# Antibody variants against the S4 domain of tyrosine–tRNA ligase

The target is the S4 RNA-binding domain of *Clostridium botulinum* tyrosine–tRNA ligase.

Target sequence: STVLDIIAKTKIVPSKKEGRRLIEQGGLSINGEKIIDLTRTLNEDDFEDGSALIKRGKKNYNKIE

Starting antibody Fv: VH: EVQLVESGGGLVQPGGSLRLSCATSGYTARVDYFHWMRQAPGKGLEWVAGIKRHSGRTSHNQRFMDRFTISVDKSTSTAYMQMNSLRAEDTAVYYCARYFIVEDGNTVSENYVWGQGTLVTVSS VL: DIQMTQSPSSLSASVGDRVTITCRASQDIYNDLNWYQQKPGKAPKLLIYYADDLESGVPSRFSGSGSGTDYTLTISSLQPEDFATYYCQQDLNQRWTFGQGTKVEIK

Structure prediction before any mutation:
Amino acid sequence: STVLDIIAKTKIVPSKKEGRRLIEQGGLSINGEKIIDLTRTLNEDDFEDGSALIKRGKKNYNKIE
Amino acid sequence: EVQLVESGGGLVQPGGSLRLSCATSGYTARVDYFHWMRQAPGKGLEWVAGIKRHSGRTSHNQRFMDRFTISVDKSTSTAYMQMNSLRAEDTAVYYCARYFIVEDGNTVSENYVWGQGTLVTVSS
Amino acid sequence: DIQMTQSPSSLSASVGDRVTITCRASQDIYNDLNWYQQKPGKAPKLLIYYADDLESGVPSRFSGSGSGTDYTLTISSLQPEDFATYYCQQDLNQRWTFGQGTKVEIK
């Protein structure tokens, strides 16, 4: 699944539409790496200590486990 | 608190090799990247390479890829840079910097920490 | 790779002056832009990260602004300890590039 699909499913963003807008604006990062490509998927390397750290905007953090 | 200590600099002849080390005071964090920069006397800052501690994934300035390689010891949080085929123009202060994230309860902070540098002099 | 162009290369200013330094990226860097101060013989000191976030312990006379490809560091009232060289640095995808630096000198 793409990062977009996952952040919508887990309610990190309220919808895919809002998730798309966030990614296109450079407002989403995984483990300190900005996500710009809408087709980006989660890989095993994204999980550190059992989770992937998602940053939304400047100071909003969530984990995907 | 968190400090970075570079070591391994010194005087070396042209064509020689050095291995630089960048050690933290043992504080472990998540989302942990190490970067090497250099600054020749009187010149600006130049990025050399970076490495993600967890995965070992590297990124490189193309100018140095053939002679400088980086690695990390995941268990000790120590980054290394192997410099081979050194030339006089490689004379510089070499800095290590660390980007990492600390979680403390509900608080998450991003941190940038630089070491004080280690001098490499390449001269006959 | 992303090129960072700083302007000016140097400037002369007096204590109390407002100083503005600009940095232009060769492509959008999505506010992944840091500013550093460096004094002779010292490691660079982070001032601003993410374009406009002030690092802890940095005086409020320093501020950052900008977006897209154009970013600005402002010192609202220059102090004697602010005479130094300033660098911008982008860290999009943890590939760092630095501007060439701006030397701020006493007029």

The site includes an acidic stretch (Glu44, Asp45, Glu48, Asp49), a loop from Asn31 to Lys34, strand residues Leu53 and Tyr61, and the basic Lys55, Lys58 and Lys63. Antibody residues are marked VH or VL and numbered sequentially along each chain; unmarked residues are the target's.

All structures and outcomes here come from computation, not experiment. Each variant is compared with the parent sequence, the best design up to that point.

## Variant 1

In CDR-H2, VH lysine 52 to arginine accompanies VH serine 55 to arginine. The lysine forms a salt bridge with Glu48, and the serine rests against Asp45.

Computed binding goes up, and this becomes the parent sequence. VH Arg52 keeps the bridge and touches Asn31, while VH Arg55 lies along Glu44 and pairs with Asp45. Long, positive side chains plausibly suit this acidic stretch, though neither replacement is tested alone.

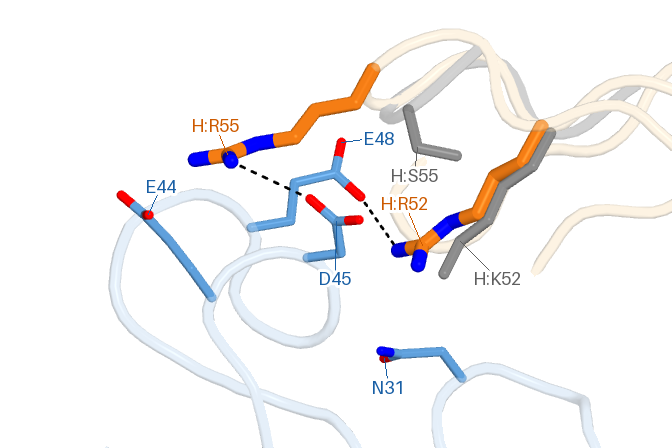
VH Lys52 and Ser55 to arginine near Asn31, Glu44, Asp45 and Glu48, with old side chains gray, new ones orange and target residues blue. Here and below, any dashes link polar atoms that lie close in one sampled model; the text goes by what most predictions agree on, which may be fewer bonds.

## Variant 2

The replacements are VH tyrosine 99 to histidine, VL tyrosine 50 to phenylalanine and VL aspartate 53 to alanine. The original residues respectively graze Gly32, hydrogen-bond to Lys55 and pair with Lys58.

The variant underperforms in silico and is dropped. VH His99 has no stable contact, VL Phe50 settles against Gly57 and Lys58, and VL Ala53 hardly reaches Lys58. Lost polar contacts, including that between VH Tyr33 and Glu33, may contribute.

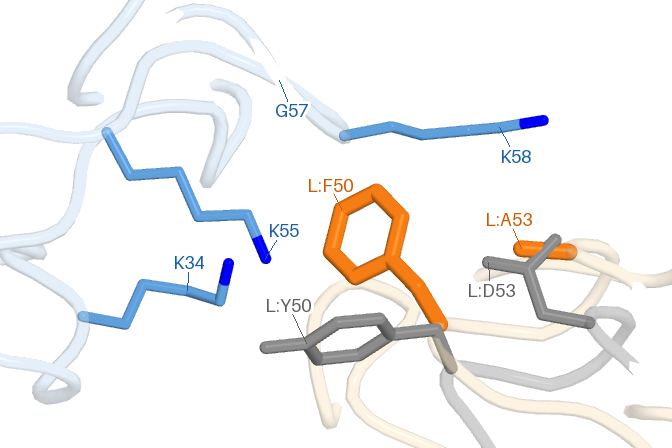
VL Tyr50 to phenylalanine and VL Asp53 to alanine, with Lys34, Lys55, Gly57 and Lys58.

## Variant 3

VH histidine 54 to arginine changes a CDR-H2 residue that hydrogen-bonds to the Phe47 backbone and leans on Glu48.

Computed binding goes down, so the parent sequence stays. VH Arg54 bridges to Glu48 and Asp49, but the bridges from VH Arg53 to Glu48 and VH Arg55 to Asp45 disappear. The new charge seems to displace existing pairings.

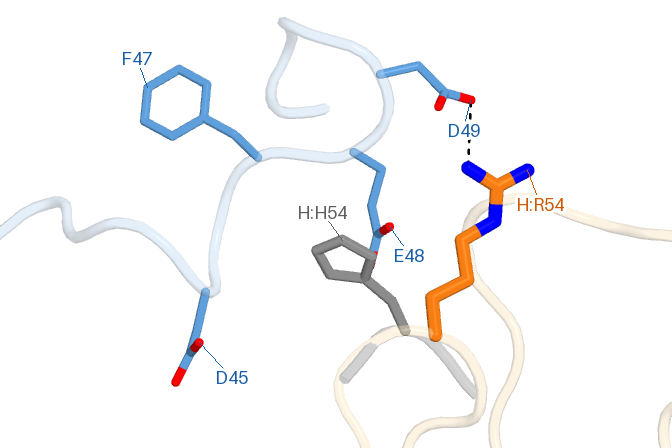
VH His54 to arginine, with Asp45, Phe47, Glu48 and Asp49.

## Variant 4

VL aspartate 53 to threonine removes a CDR-L2 charge paired with Lys58.

The variant performs about the same in silico and is not kept. Threonine only brushes Lys58. This bridge appears dispensable, perhaps because VL Asp52 also pairs with that lysine.

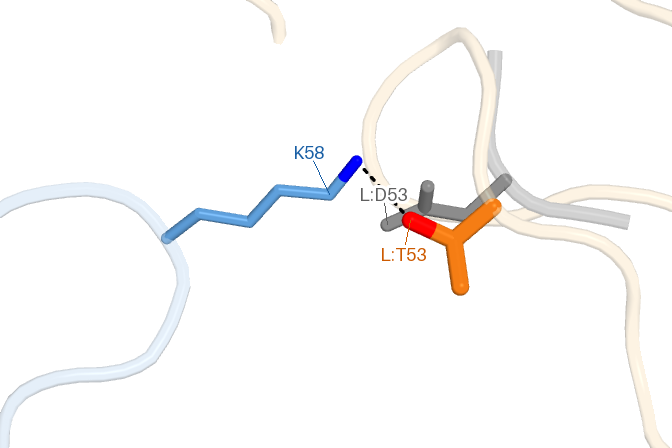
VL Asp53 to threonine beside Lys58.

## Variant 5

VH arginine 52 to glycine joins VH glutamate 110 to proline and VL tyrosine 50 to phenylalanine. The arginine contacts Asn31 and Glu48, the glutamate Lys55 and Tyr61, and the tyrosine Lys55.

Computed binding falls sharply, and the variant is discarded. The complex cannot be placed reliably, so its contacts are unknown. Removing charged partners for both Glu48 and Lys55 is a possible cause.

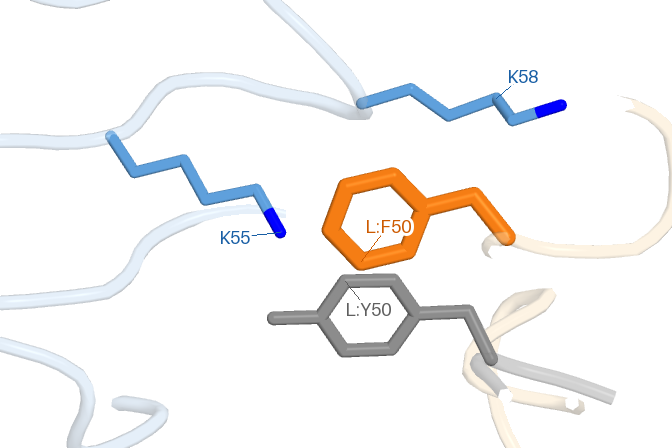
VL Tyr50 to phenylalanine, with Lys55 and Lys58.

## Variant 6

VH histidine 54 to arginine returns, alongside VH tyrosine 99 to phenylalanine and VL glutamine 94 to phenylalanine. The histidine contacts Phe47 and Glu48, the tyrosine skims Gly32, and the glutamine hydrogen-bonds to the Gly32 backbone.

This combination outperforms the parent sequence in silico and replaces it. VH Arg54 again bridges to Glu48 and Asp49, but now VH Arg55 keeps Asp45 and adds hydrogen bonds to the Glu44 and Phe47 backbone. VH Phe99 sits against Gly32, while VL Phe94 just grazes Glu33. Since VH Arg54 alone underperformed, one or both phenylalanines probably matter.

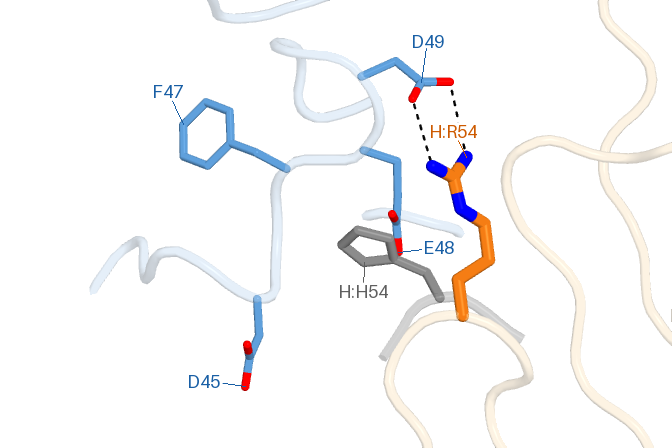
VH His54 to arginine among Asp45, Phe47, Glu48 and Asp49.

## Variant 7

This variant combines VH arginine 52 to asparagine, VH arginine 55 to lysine and VH glutamate 110 to tryptophan. The arginines engage the acidic stretch through both side chains and backbone; the glutamate pairs with Lys55.

It underperforms badly in silico and is set aside. No trustworthy arrangement emerges. Lysine preserves charge but offers fewer hydrogen-bond donors than arginine, and the other replacements remove charge altogether, so any of them could contribute.

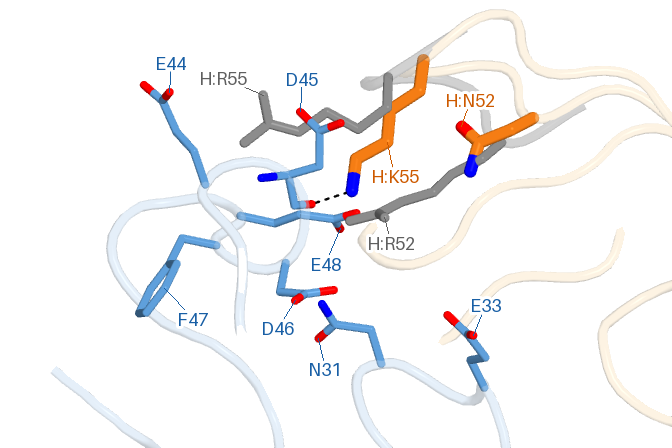
VH Arg55 to lysine and VH Arg52 to asparagine, near Asn31, Glu33 and the stretch from Glu44 to Glu48.

## Variant 8

VH isoleucine 101 to glutamine alters a CDR-H3 residue lying against Asn31 and Leu53.

Computed binding goes down steeply, leaving the parent sequence in place. Glutamine retains only Asn31, and VH Arg55 loses its bridge to Glu48. A polar amide is probably a poor neighbour for the hydrophobic Leu53.

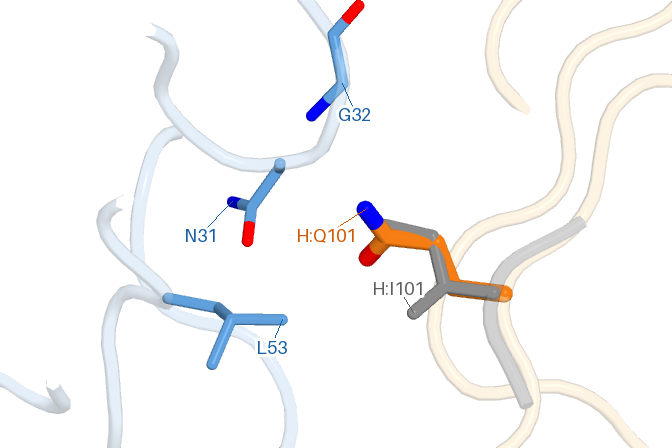
VH Ile101 to glutamine, with Asn31, Gly32 and Leu53.

## Variant 9

VH arginine 30 to glutamate is paired with VL aspartate 32 to histidine. The arginine, in CDR-H1, hydrogen-bonds to the Glu48 and Ser51 backbone near the like-charged Lys63. The aspartate, in CDR-L1, bridges to Lys34.

The pair does far worse in silico and is rejected, with no dependable model of the complex. Glutamate cannot donate those hydrogen bonds and may be repelled by Glu48 and Asp49, while histidine gives up the charge matching Lys34.

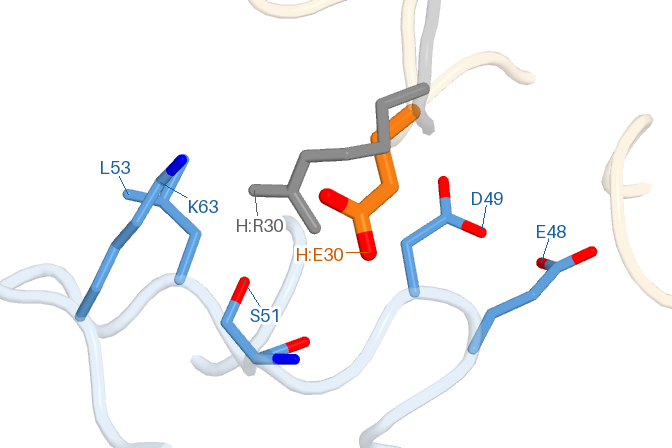
VH Arg30 to glutamate, with Glu48, Asp49, Ser51, Leu53 and Lys63.

## Variant 10

Here the replacements are VH arginine 30 to leucine, VH arginine 55 to serine and VH serine 109 to proline. The first arginine holds the Glu48 and Ser51 backbone, the second spans the acidic stretch, and the serine makes no lasting contact.

A large drop in computed binding rules the variant out. VH Leu30 touches Leu53, but VH Ser55 and VH Pro109 have no stable partners. The hydrophobic contact apparently cannot offset the lost polar network.

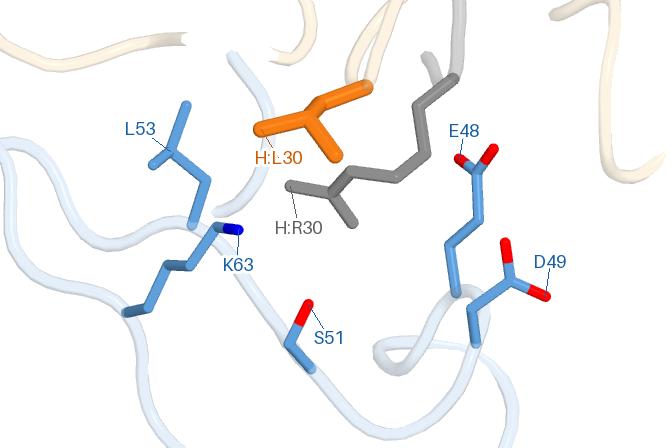
VH Arg30 to leucine, with Glu48, Asp49, Ser51, Leu53 and Lys63.

## Variant 11

VH tyrosine 33 to glycine removes a CDR-H1 side chain that hydrogen-bonds to the Asn31 backbone and to Glu33, against which it also rests.

The variant underperforms by a wide margin in silico and is not retained. Glycine makes no sustained contact, and VH Arg52 loses Asp45 and Glu48. The tyrosine may both grip the target loop and support CDR-H2.

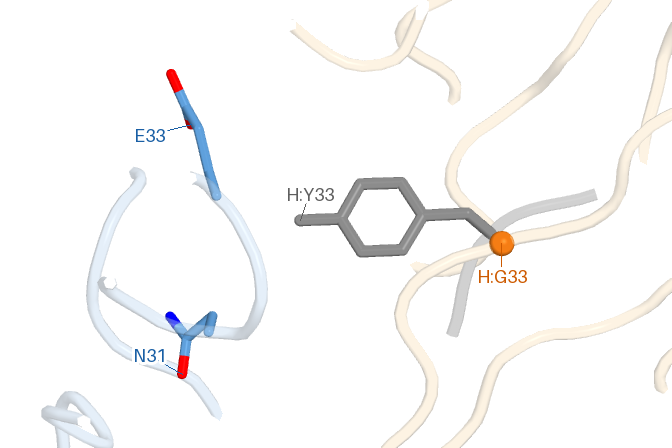
VH Tyr33 to glycine, with Asn31 and Glu33.

## Variant 12

VH valine 31 to isoleucine lengthens a CDR-H1 side chain that touches Asn31.

Computed binding rises, making this the parent sequence. Isoleucine reaches Leu53 as well as Asn31, although VH Ile101 loses Asn31. The extra carbon probably improves hydrophobic packing against the strand.

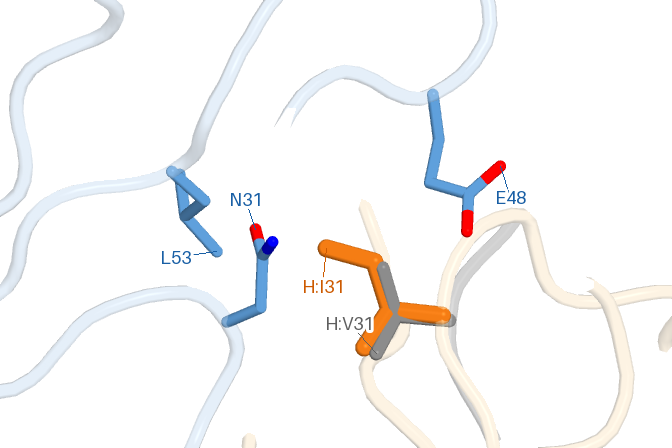
VH Val31 to isoleucine, with Asn31, Glu48 and Leu53.

## Variant 13

VH arginine 52 to glutamate comes with VL tyrosine 30 to leucine. The arginine engages Asp45 and Glu48; the tyrosine covers Gln25, Gly26, Lys34 and Ile36.

In silico the variant falls far short, and it is dropped. VH Glu52 finds no stable partner, and VL Leu30 keeps only Gly26 and Lys34, gaining a backbone hydrogen bond to the latter. Charge repulsion and reduced coverage are both plausible causes.

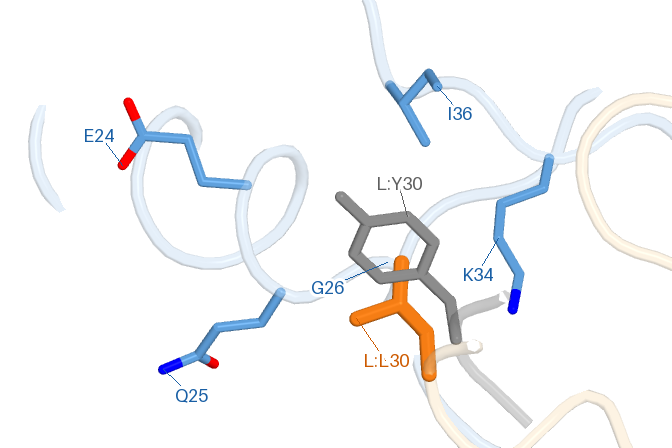
VL Tyr30 to leucine, with Glu24, Gln25, Gly26, Lys34 and Ile36.

## Variant 14

VH arginine 30 to asparagine joins VH arginine 57 to leucine and VL aspartate 53 to serine. The first arginine contacts Glu48, Asp49 and Ser51, the second pairs with Glu33, and the aspartate pairs with Lys58.

Computed binding goes down heavily, so nothing carries forward. VH Asn30 hydrogen-bonds only to Asp49, VH Leu57 and VH Tyr33 both lose Glu33, and VL Ser53 scarcely meets Lys58. Because threonine was tolerated at VL 53, the lost arginines are the likelier cause.

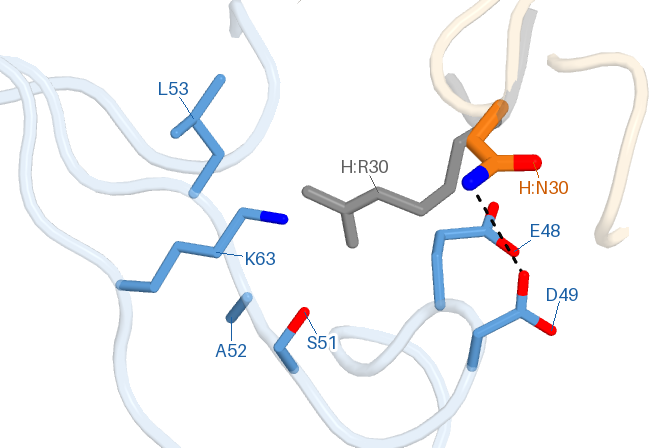
VH Arg30 to asparagine, with Glu48, Asp49, Ser51, Ala52, Leu53 and Lys63.

## Variant 15

VH isoleucine 101 to leucine changes the branching of a side chain resting on Leu53.

Computed binding is essentially unchanged, and the parent sequence stands. Leucine shifts to Asn31, while VH Val108 and VH Glu103 meet Leu53, the latter losing its Lys63 bridge. Glutamine also lost Leu53 and fared much worse, so staying nonpolar may matter more than that particular contact, although VH Ile31 may now compensate.

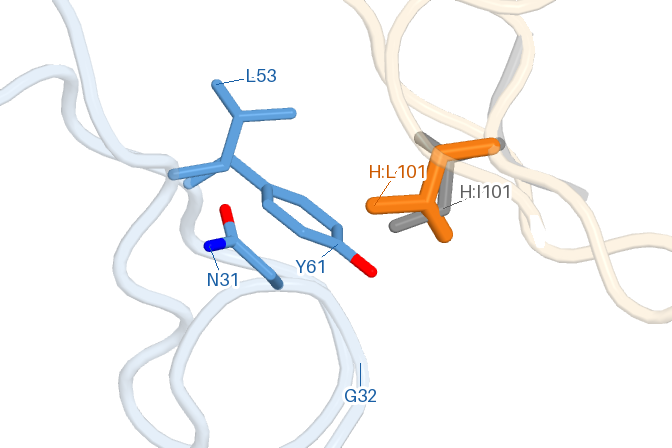
VH Ile101 to leucine, with Asn31, Gly32, Leu53 and Tyr61.

## Variant 16

VH arginine 54 to histidine, VH arginine 55 to serine and VH phenylalanine 99 to tyrosine restore starting residues. The arginines bridge to Asp45, Glu48 and Asp49, and the phenylalanine lies on Gly32.

The variant strongly underperforms in silico and is discarded. The restored residues still touch Glu48, Asp45 and Gly32 respectively, but without the arginines' salt bridges and backbone hydrogen bonds, which likely explains much of the loss.

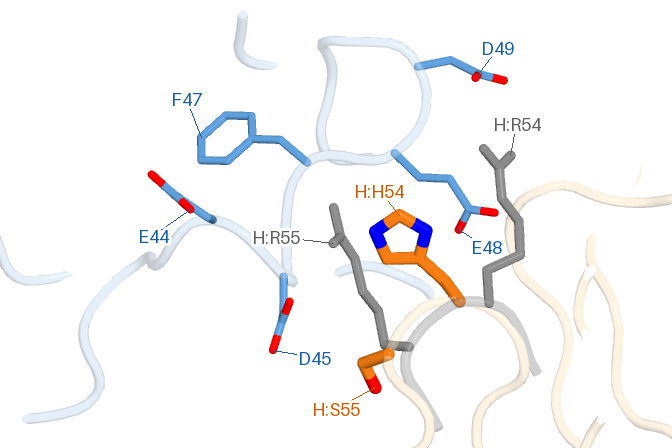
VH Arg55 to serine and VH Arg54 to histidine, with Glu44, Asp45, Phe47, Glu48 and Asp49.

## Variant 17

VH phenylalanine 99 to arginine puts a charge in place of the CDR-H3 ring against Gly32.

Computed binding drops substantially, and the replacement is not adopted. Arginine still touches Gly32 and hydrogen-bonds to its backbone, but VH Arg30 and VH Arg55 lose backbone bonds to Ser51 and Glu44. A charge without an acidic partner may fit poorly here.

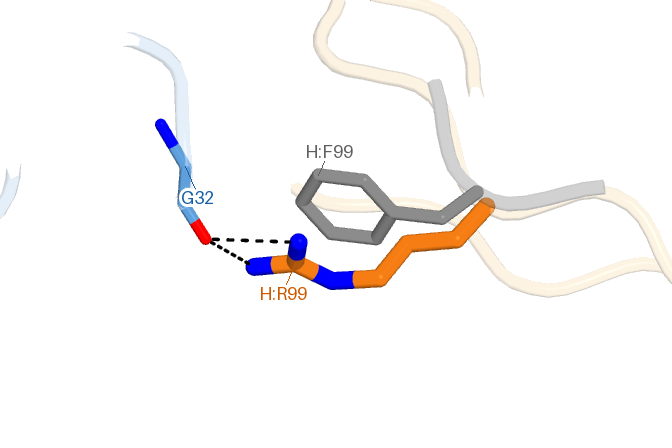
VH Phe99 to arginine beside Gly32.

## The final design

The best design is variant 12, which far outperforms the start in silico and has a confidently predicted interface. It carries VH Ile31, Arg52, Arg54, Arg55 and Phe99, plus VL Phe94.

Final sequence: VH: EVQLVESGGGLVQPGGSLRLSCATSGYTARIDYFHWMRQAPGKGLEWVAGIRRRRGRTSHNQRFMDRFTISVDKSTSTAYMQMNSLRAEDTAVYYCARFFIVEDGNTVSENYVWGQGTLVTVSS VL: DIQMTQSPSSLSASVGDRVTITCRASQDIYNDLNWYQQKPGKAPKLLIYYADDLESGVPSRFSGSGSGTDYTLTISSLQPEDFATYYCQQDLNFRWTFGQGTKVEIK

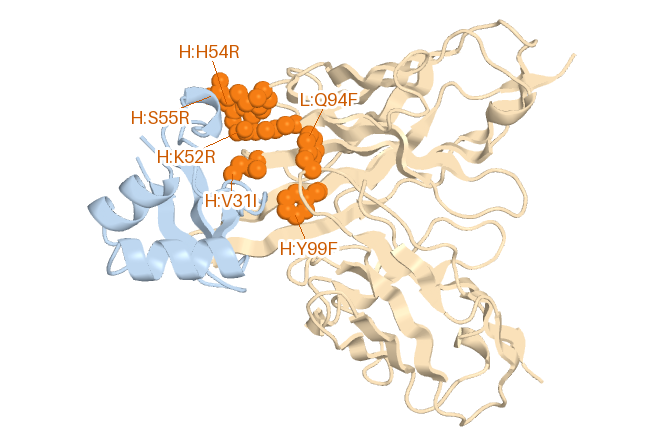
The final complex, with the target pale blue, the antibody pale orange and side chains differing from the start as orange spheres.

## What the predictions favor

The predictions favor arginines at VH 30, 52 and 55, where they can reach the backbone and acidic side chains between Glu44 and Ser51. Arginine at VH 54 is favored only in combination with the two new phenylalanines. Near Asn31, Gly32 and Leu53, the preferred residues are tyrosine at VH 33, isoleucine at VH 31, phenylalanine at VH 99, and isoleucine or leucine at VH 101.

The best model also pairs VH Arg57 with Glu33, VH Glu110 with Lys55 and VL Asp32 with Lys34, and lays VL Tyr30 over Gly26 and Ile36. These positions change only in groups, so their individual worth is uncertain. The charge at VL 53 appears optional.

The predictions argue against short or acidic replacements for the arginines facing the acidic stretch, glycine at VH 33, glutamine at VH 101 and arginine at VH 99.